# Shaping a minibinder against SdhE

The target is the FAD assembly factor SdhE from Gammaproteobacteria: MTDSTPASERQRLAWQCRRGLLELDHLFSRFLELGYDDLDAAGRVAFQRLLGEQDQVLNDWFMMGVEAPDTEIAALVERILAVVSVQRD

The starting design is a 91-residue minibinder: SYLDRVIILWDALETRVAYQERELRRHGLGVAEITRLRDELARPYDRLMRQVAGGRPITREQLRAFYRSYRRIADRAQAIFREKMRAALGQ

A model of the two together, with the target as the first chain:
């Protein structure tokens, strides 16, 4: 009954990752594909906290180079960017 | 890093333009306007990649300028795409 499979989790996260900005939608979609599974449990919690932010705040952090005040979140932002940019084809 | 951000912005546009070109071709519509817009961003992208290859990192000012060009081009490509699809589908 309770669905806890990786595919079900991936689908729920994909909904949370849709921000309506091309660059953020692209970035988060790629990270779910390429790097989310490599996060440990604490990293996955941090990612869900990060997804709770407003779209303009996320755009400032991810695209405009504004550093997040929380150091764990700032490190995760840079990790996400690095994973997606390195794995680009 | 600012390099990572530039790469991701370029990849986002390239991915969207590839989709738009496929859809336009599927409906027998011309793609040249959208291809030209992608090429317009390709030039500053290539310049920044050559700069990095030559050992000079991307500055925040360069990232911001690239973002402005990306945004303008992405928005215009989407507008052209919507107009062509609307006209073709009997608007």
């Amino acid at each position: 009954m309770t669905d806890s499979t990786p595919a079900s989790e991936r689908q729920r996260l994909a909904w949370q990752c849709r921000r309506g900005l091309l660059e953020l939608d692209h970035l988060f979609s790629r990270f779910l594909e390429l790097g989310y599974d490599d996060l440990d449990a604490a990293g996955r919690v941090a990612f869900q906290r990060l997804l709770g932010e407003q779209d303009q705040v996320l755009n400032d952090w991810f695209m405009m180079g504004v550093e997040a005040p929380d150091t764990e979140i700032a490190a995760l932002v840079e990790r996400i960017l690095a994973v997606v940019s390195v794995q680009r084809d | 890093s600012y390099l990572d951000r530039v790469i991701i912005l370029w990849d986002a546009l390239e991915t969207r333009v590839a989709y738009q070109e496929r859809e336009l071709r599927r409906h027998g519509l011309g793609v040249a306007e959208i291809t030209r817009l992608r090429d317009e961003l390709a030039r500053p992208y290539d310049r920044l990649m050559r700069q990095v290859a030559g050992g000079r990192p991307i500055t925040r000012e360069q990232l911001r300028a690239f973002y402005r060009s990306y945004r303008r081009i992405a928005d215009r490509a989407q507008a052209i795409f919507r107009e062509k699809m609307r006209a073709a589908l009997g608007q």

The binder meets a mostly helical site. Its helix 1 runs from target Glu78, Leu81 and Ser85 across to His26 and Leu22, while its helix 3 lies against target Glu23, Met63 and Met64.

However reasonable they look, the structures and binding effects described here are computed, and none has been measured. Each variant makes one substitution in the parent, meaning the best design so far, and is compared with it.

## Around target Leu22 and Met64

What happens when binder Tyr70, in helix 3, becomes Phe?

Result: Predicted affinity is higher, and this variant becomes the parent. Phenylalanine still rests against target Leu22 and Glu23 but gives up the tyrosine's hydrogen bonds to the Glu23 side chain and backbone. Those bonds may not repay the cost of removing water from the hydroxyl.

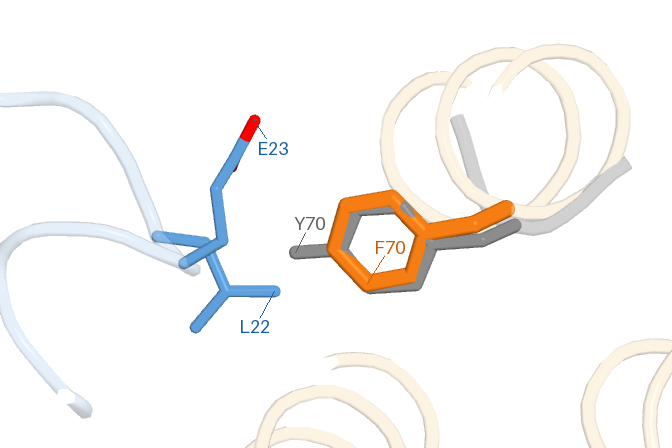
Binder Tyr70 (gray) to Phe (orange), with target Leu22 and Glu23 in blue. Only one of the repeated predictions is pictured each time, with dashes for its possible hydrogen bonds; a bond that most other predictions lack is treated as absent in the text.

How does the binder respond to Arg16 to Lys, in helix 1?

Result: The substitution is predicted to be harmless, but the parent stays. Either long, positive side chain lies against target Leu22. Elsewhere, binder Ile7 gains contact with target Arg88, while binder Ala12 loses touch with target Leu22.

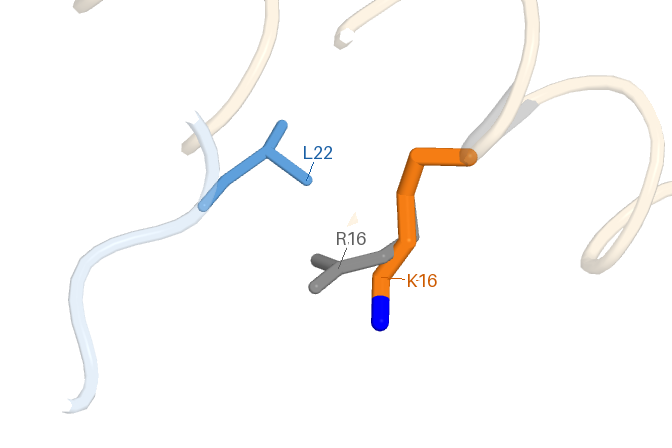
Binder Arg16 to Lys, beside target Leu22.

What about Arg64 to His, in the binder's helix 3?

Result: This variant is superior by the score, so His64 is carried forward. Histidine keeps the arginine's contact with target Met64 and adds a hydrogen bond to that residue's backbone, a likely source of the gain.

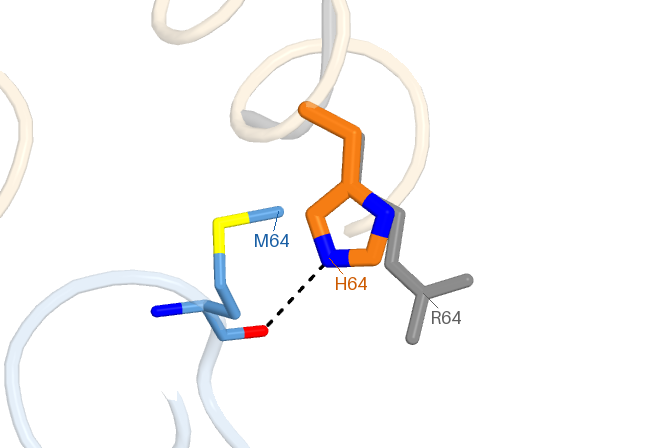
Binder Arg64 to His, beside target Met64.

## From target Glu23 across to Gly65

Does it matter if binder Leu9, in helix 1, becomes Val?

Result: Predicted affinity is lower, and Leu9 stays. Leucine reaches target Glu23 and Met63, whereas valine only grazes Met63. Although binder Ala12 picks up contact with target Glu23, valine seems too short to fill the space.

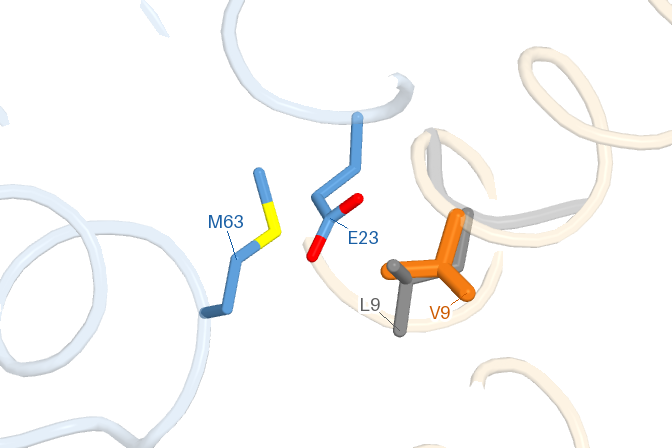
Binder Leu9 to Val, with target Glu23 and Met63.

What follows from changing binder Arg71 to Met, in helix 3?

Result: The substitution is predicted to be harmful and is dropped. Arginine forms a salt bridge with target Glu23, while uncharged methionine finds no lasting partner. The positive charge is probably what counts here.

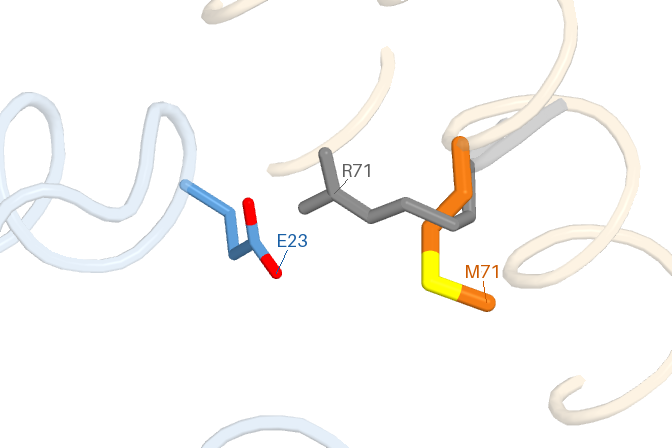
Binder Arg71 to Met, near target Glu23.

One turn earlier, how does binder Tyr67 to Ser fare?

Result: By the score, it is inferior to the parent. Tyrosine hydrogen-bonds to target Glu23 and Asn59 and lies against Glu23, Met63 and Met64. Serine merely brushes Met64, so a hydroxyl apparently achieves little without the ring that carries it across the gap.

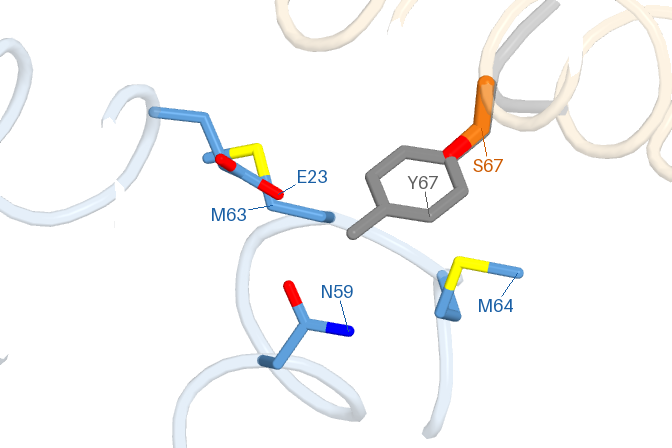
Binder Tyr67 to Ser, among target Glu23, Asn59, Met63 and Met64.

And binder Arg60 to Asn, earlier still in helix 3?

Result: Predicted affinity is about the same, and Arg60 remains. The hydrogen bond to the backbone of target Gly65 gives way to a glancing contact with target Met64, suggesting that this bond contributes little.

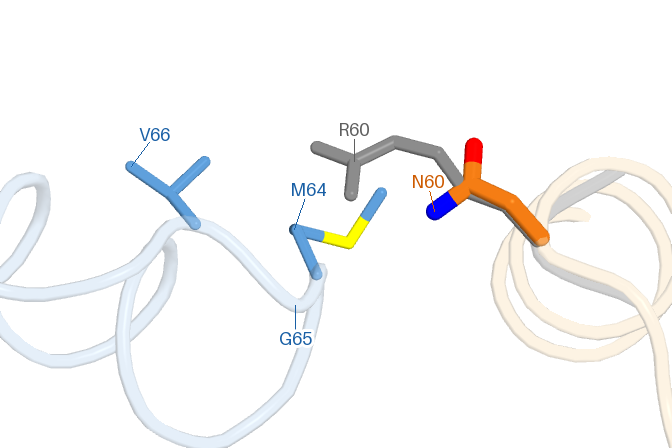
Binder Arg60 to Asn, with target Met64, Gly65 and Val66.

What does binder Tyr2 to Thr do at the start of helix 1?

Result: The variant is about level by the score, leaving the parent in place. Tyrosine only skims target Gly65 and threonine makes no persistent contact, so there is presumably little to lose.

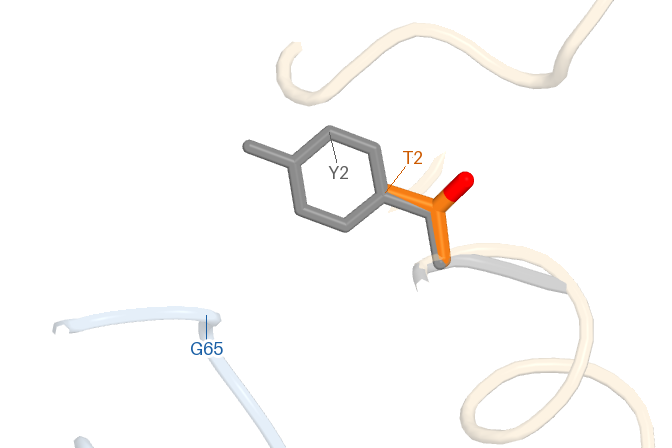
Binder Tyr2 to Thr, near target Gly65.

## Along the binder's helix 1

What if binder Ala12 becomes Asn?

Result: Predicted affinity is far lower, so Ala12 stays. Alanine sits against target Leu22 and His26, while asparagine meets Glu23 and His26. Binder Arg16 gains a salt bridge to target Glu23, but binder Leu9 and Tyr67 lose their packing against that glutamate, and Tyr67 loses its hydrogen bond to target Asn59. The larger, polar side chain appears to unsettle its neighbours.

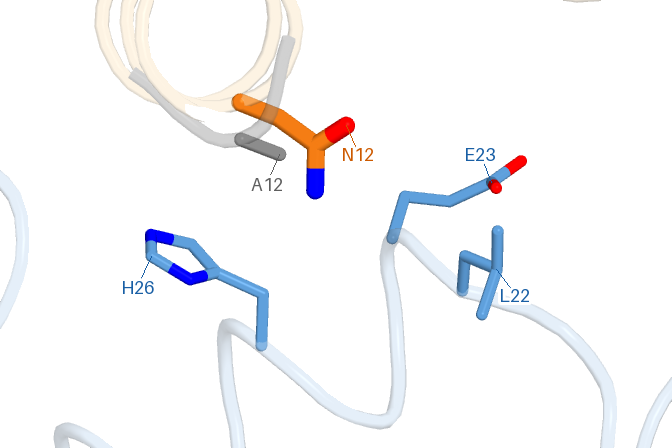
Binder Ala12 to Asn, with target Leu22, Glu23 and His26.

Farther along the helix, what comes of binder His27 to Tyr?

Result: It is predicted to be harmless, with no gain to carry forward. Neither ring holds a contact with the target, which probably explains the indifference.

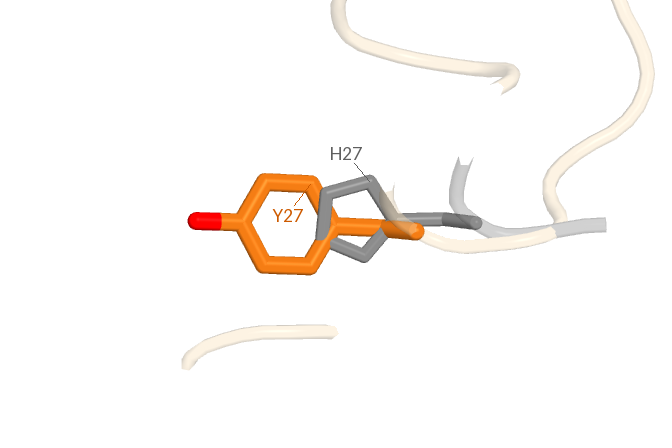
Binder His27 to Tyr, with no target residue near enough to draw.

How does binder Ile8 to Lys compare?

Result: The variant is far inferior by the score and is set aside. Isoleucine nestles among target Leu27, Leu81, Val84 and Ser85. With lysine, the binder cannot be placed reliably, so there are no new contacts to interpret. A likely cause is the cost of burying a charge in this largely nonpolar patch.

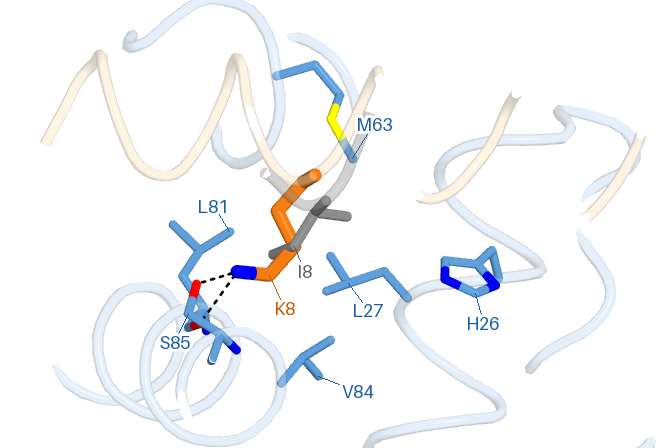
Binder Ile8 to Lys, with target His26, Leu27, Met63, Leu81, Val84 and Ser85.

What is the effect of binder Asp11 to Gln?

Result: Predicted affinity hardly moves, and the parent keeps Asp11. Both side chains hydrogen-bond to target His26. Glutamine loses the salt bridge to target Arg88 but leans on His26 and hydrogen-bonds to the backbone of target Val84, perhaps an even trade.

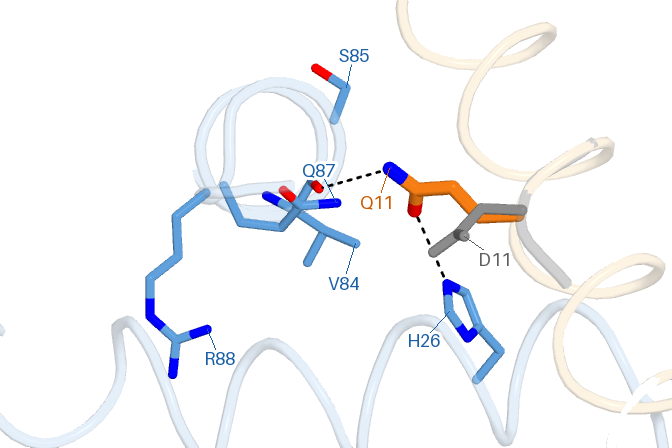
Binder Asp11 to Gln, with target residues including His26, Val84 and Arg88.

## Beside target Glu23 and Glu78

Back in helix 3, what happens with binder Phe70 to Asp?

Result: The substitution is predicted to be very harmful, and Phe70 stays. Packing against target Leu22 and Glu23 is replaced by a negative charge close to Glu23, which probably repels it. Binder Tyr67 also loses its hydrogen bond and packing with that glutamate, and binder Ala12 parts from target Leu22.

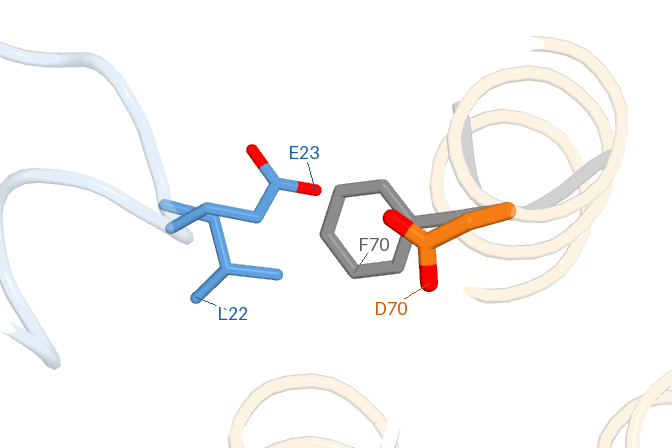
Binder Phe70 to Asp, beside target Leu22 and Glu23.

Where does binder Arg5 to Tyr, in helix 1, leave the design?

Result: Predicted affinity is lower, so Arg5 is retained. Tyrosine preserves the packing against target Phe62, Met63, Gly65 and Leu81, but loses the salt bridge to Glu78 and the hydrogen bonds to the backbone of Trp61 and Phe62. Binder Ser1 also loses its backbone hydrogen bond to target Glu78, and binder Asp4 no longer sits near that charge. Packing alone seems unable to replace arginine's polar interactions.

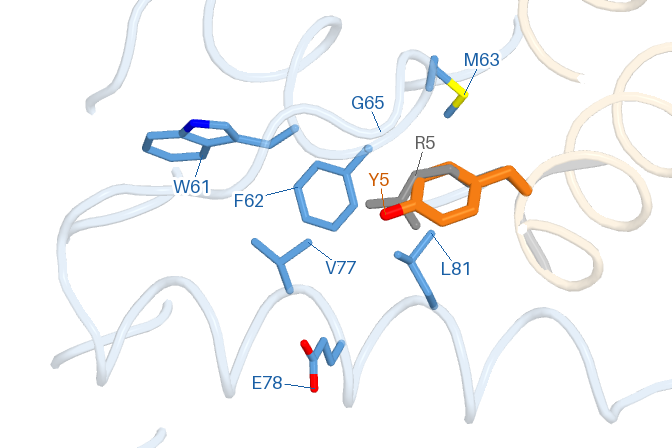
Binder Arg5 to Tyr, with target Trp61, Phe62, Met63, Gly65, Val77, Glu78 and Leu81.

Next door, what about binder Asp4 to Pro?

Result: The substitution is predicted to be helpful and joins the parent. Proline keeps contact with target Leu81, though the packing and hydrogen bond with target Ser85 disappear, as does binder Ser1's bond to target Glu78. Removing a negative charge near Glu78 may outweigh these losses, and proline is generally well tolerated in a helix's first turn.

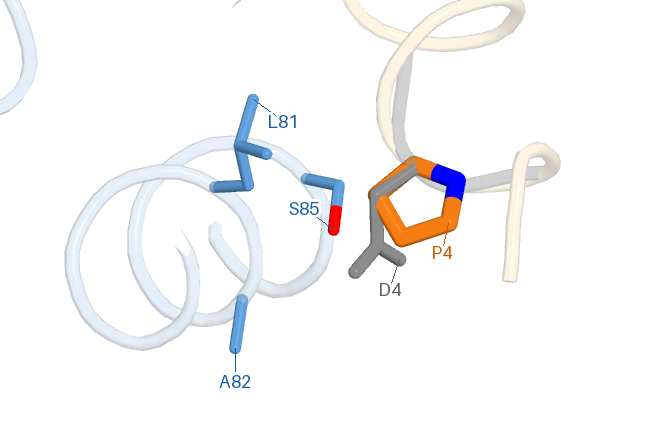
Binder Asp4 to Pro, with target Leu81, Ala82 and Ser85.

## Facing target Leu22 and His26

How does binder Phe70 to Leu turn out?

Result: It is inferior by the score, and the parent stands. Phenylalanine covers target Leu22 and Glu23, whereas leucine scarcely reaches Leu22. Being nonpolar seems insufficient here without the ring's reach and breadth.

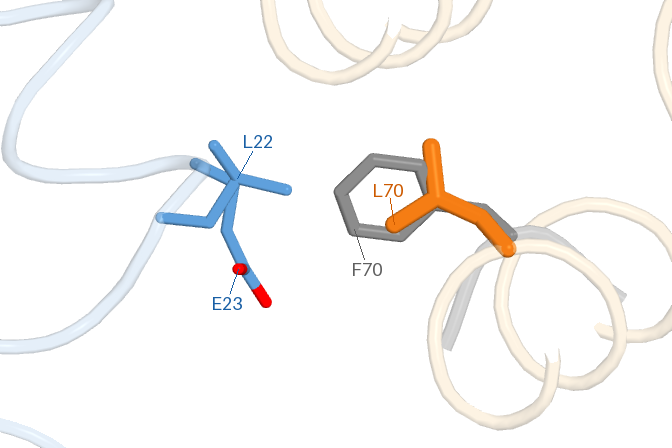
Binder Phe70 to Leu, beside target Leu22 and Glu23.

And what does binder Ala12 to Leu bring?

Result: Predicted affinity is lower, and alanine stays. Leucine keeps the contacts with target Leu22 and His26 and adds Glu23, but binder Leu9 loses its own contact with that glutamate. Asparagine causes this loss too, which suggests that room is limited whatever the polarity.

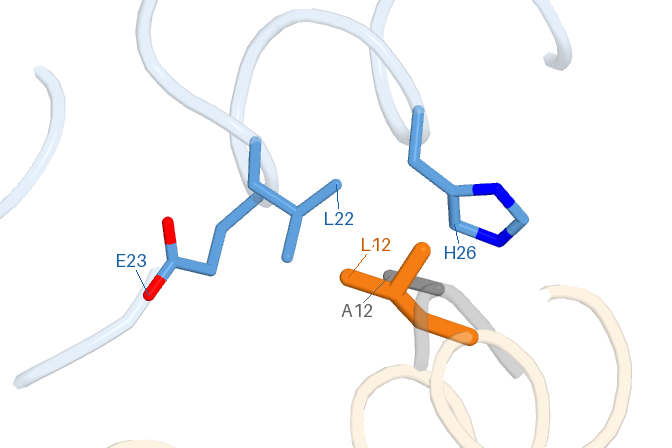
Binder Ala12 to Leu, with target Leu22, Glu23 and His26.

## The whole interface

The best design combines Asp4 to Pro, Arg64 to His and Tyr70 to Phe. It is far superior to the start by the score, and its interface is modelled with confidence.

Its sequence is: SYLPRVIILWDALETRVAYQERELRRHGLGVAEITRLRDELARPYDRLMRQVAGGRPITREQLHAFYRSFRRIADRAQAIFREKMRAALGQ

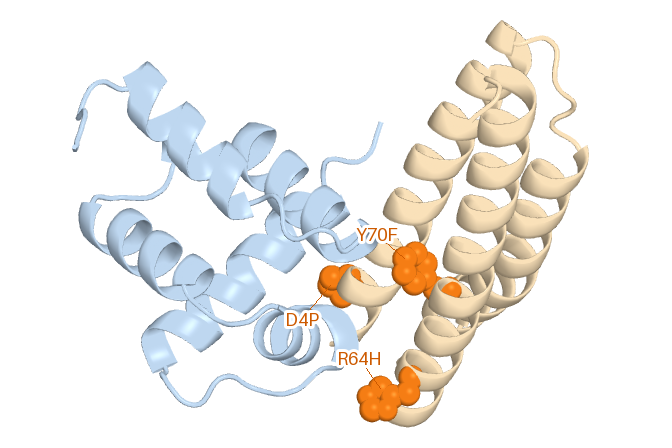
The final complex, with the target pale blue, the binder pale orange and the substituted side chains as orange spheres.

On the binder's helix 1, the predictions favor Ile8 in the nonpolar patch of target Leu27, Leu81 and Val84, a side chain with leucine's reach at position 9, and a small alanine at 12. They favor arginine at 5, linking target Glu78 with the backbone of Trp61 and Phe62, and uncharged proline over aspartate at 4.

On helix 3, they favor His64 against target Met64, Tyr67 for both packing and hydrogen bonding, an aromatic ring without a hydroxyl at 70, and positive Arg71 opposite target Glu23. Binder positions 2, 11, 16, 27 and 60 each tolerate the one alternative tried.

The predictions argue against negative charge beside target Glu23 or Glu78, a charge at binder position 8, extra bulk at 12, giving up the salt bridges at 5 and 71, and side chains too short to reach the target from 9, 67 or 70.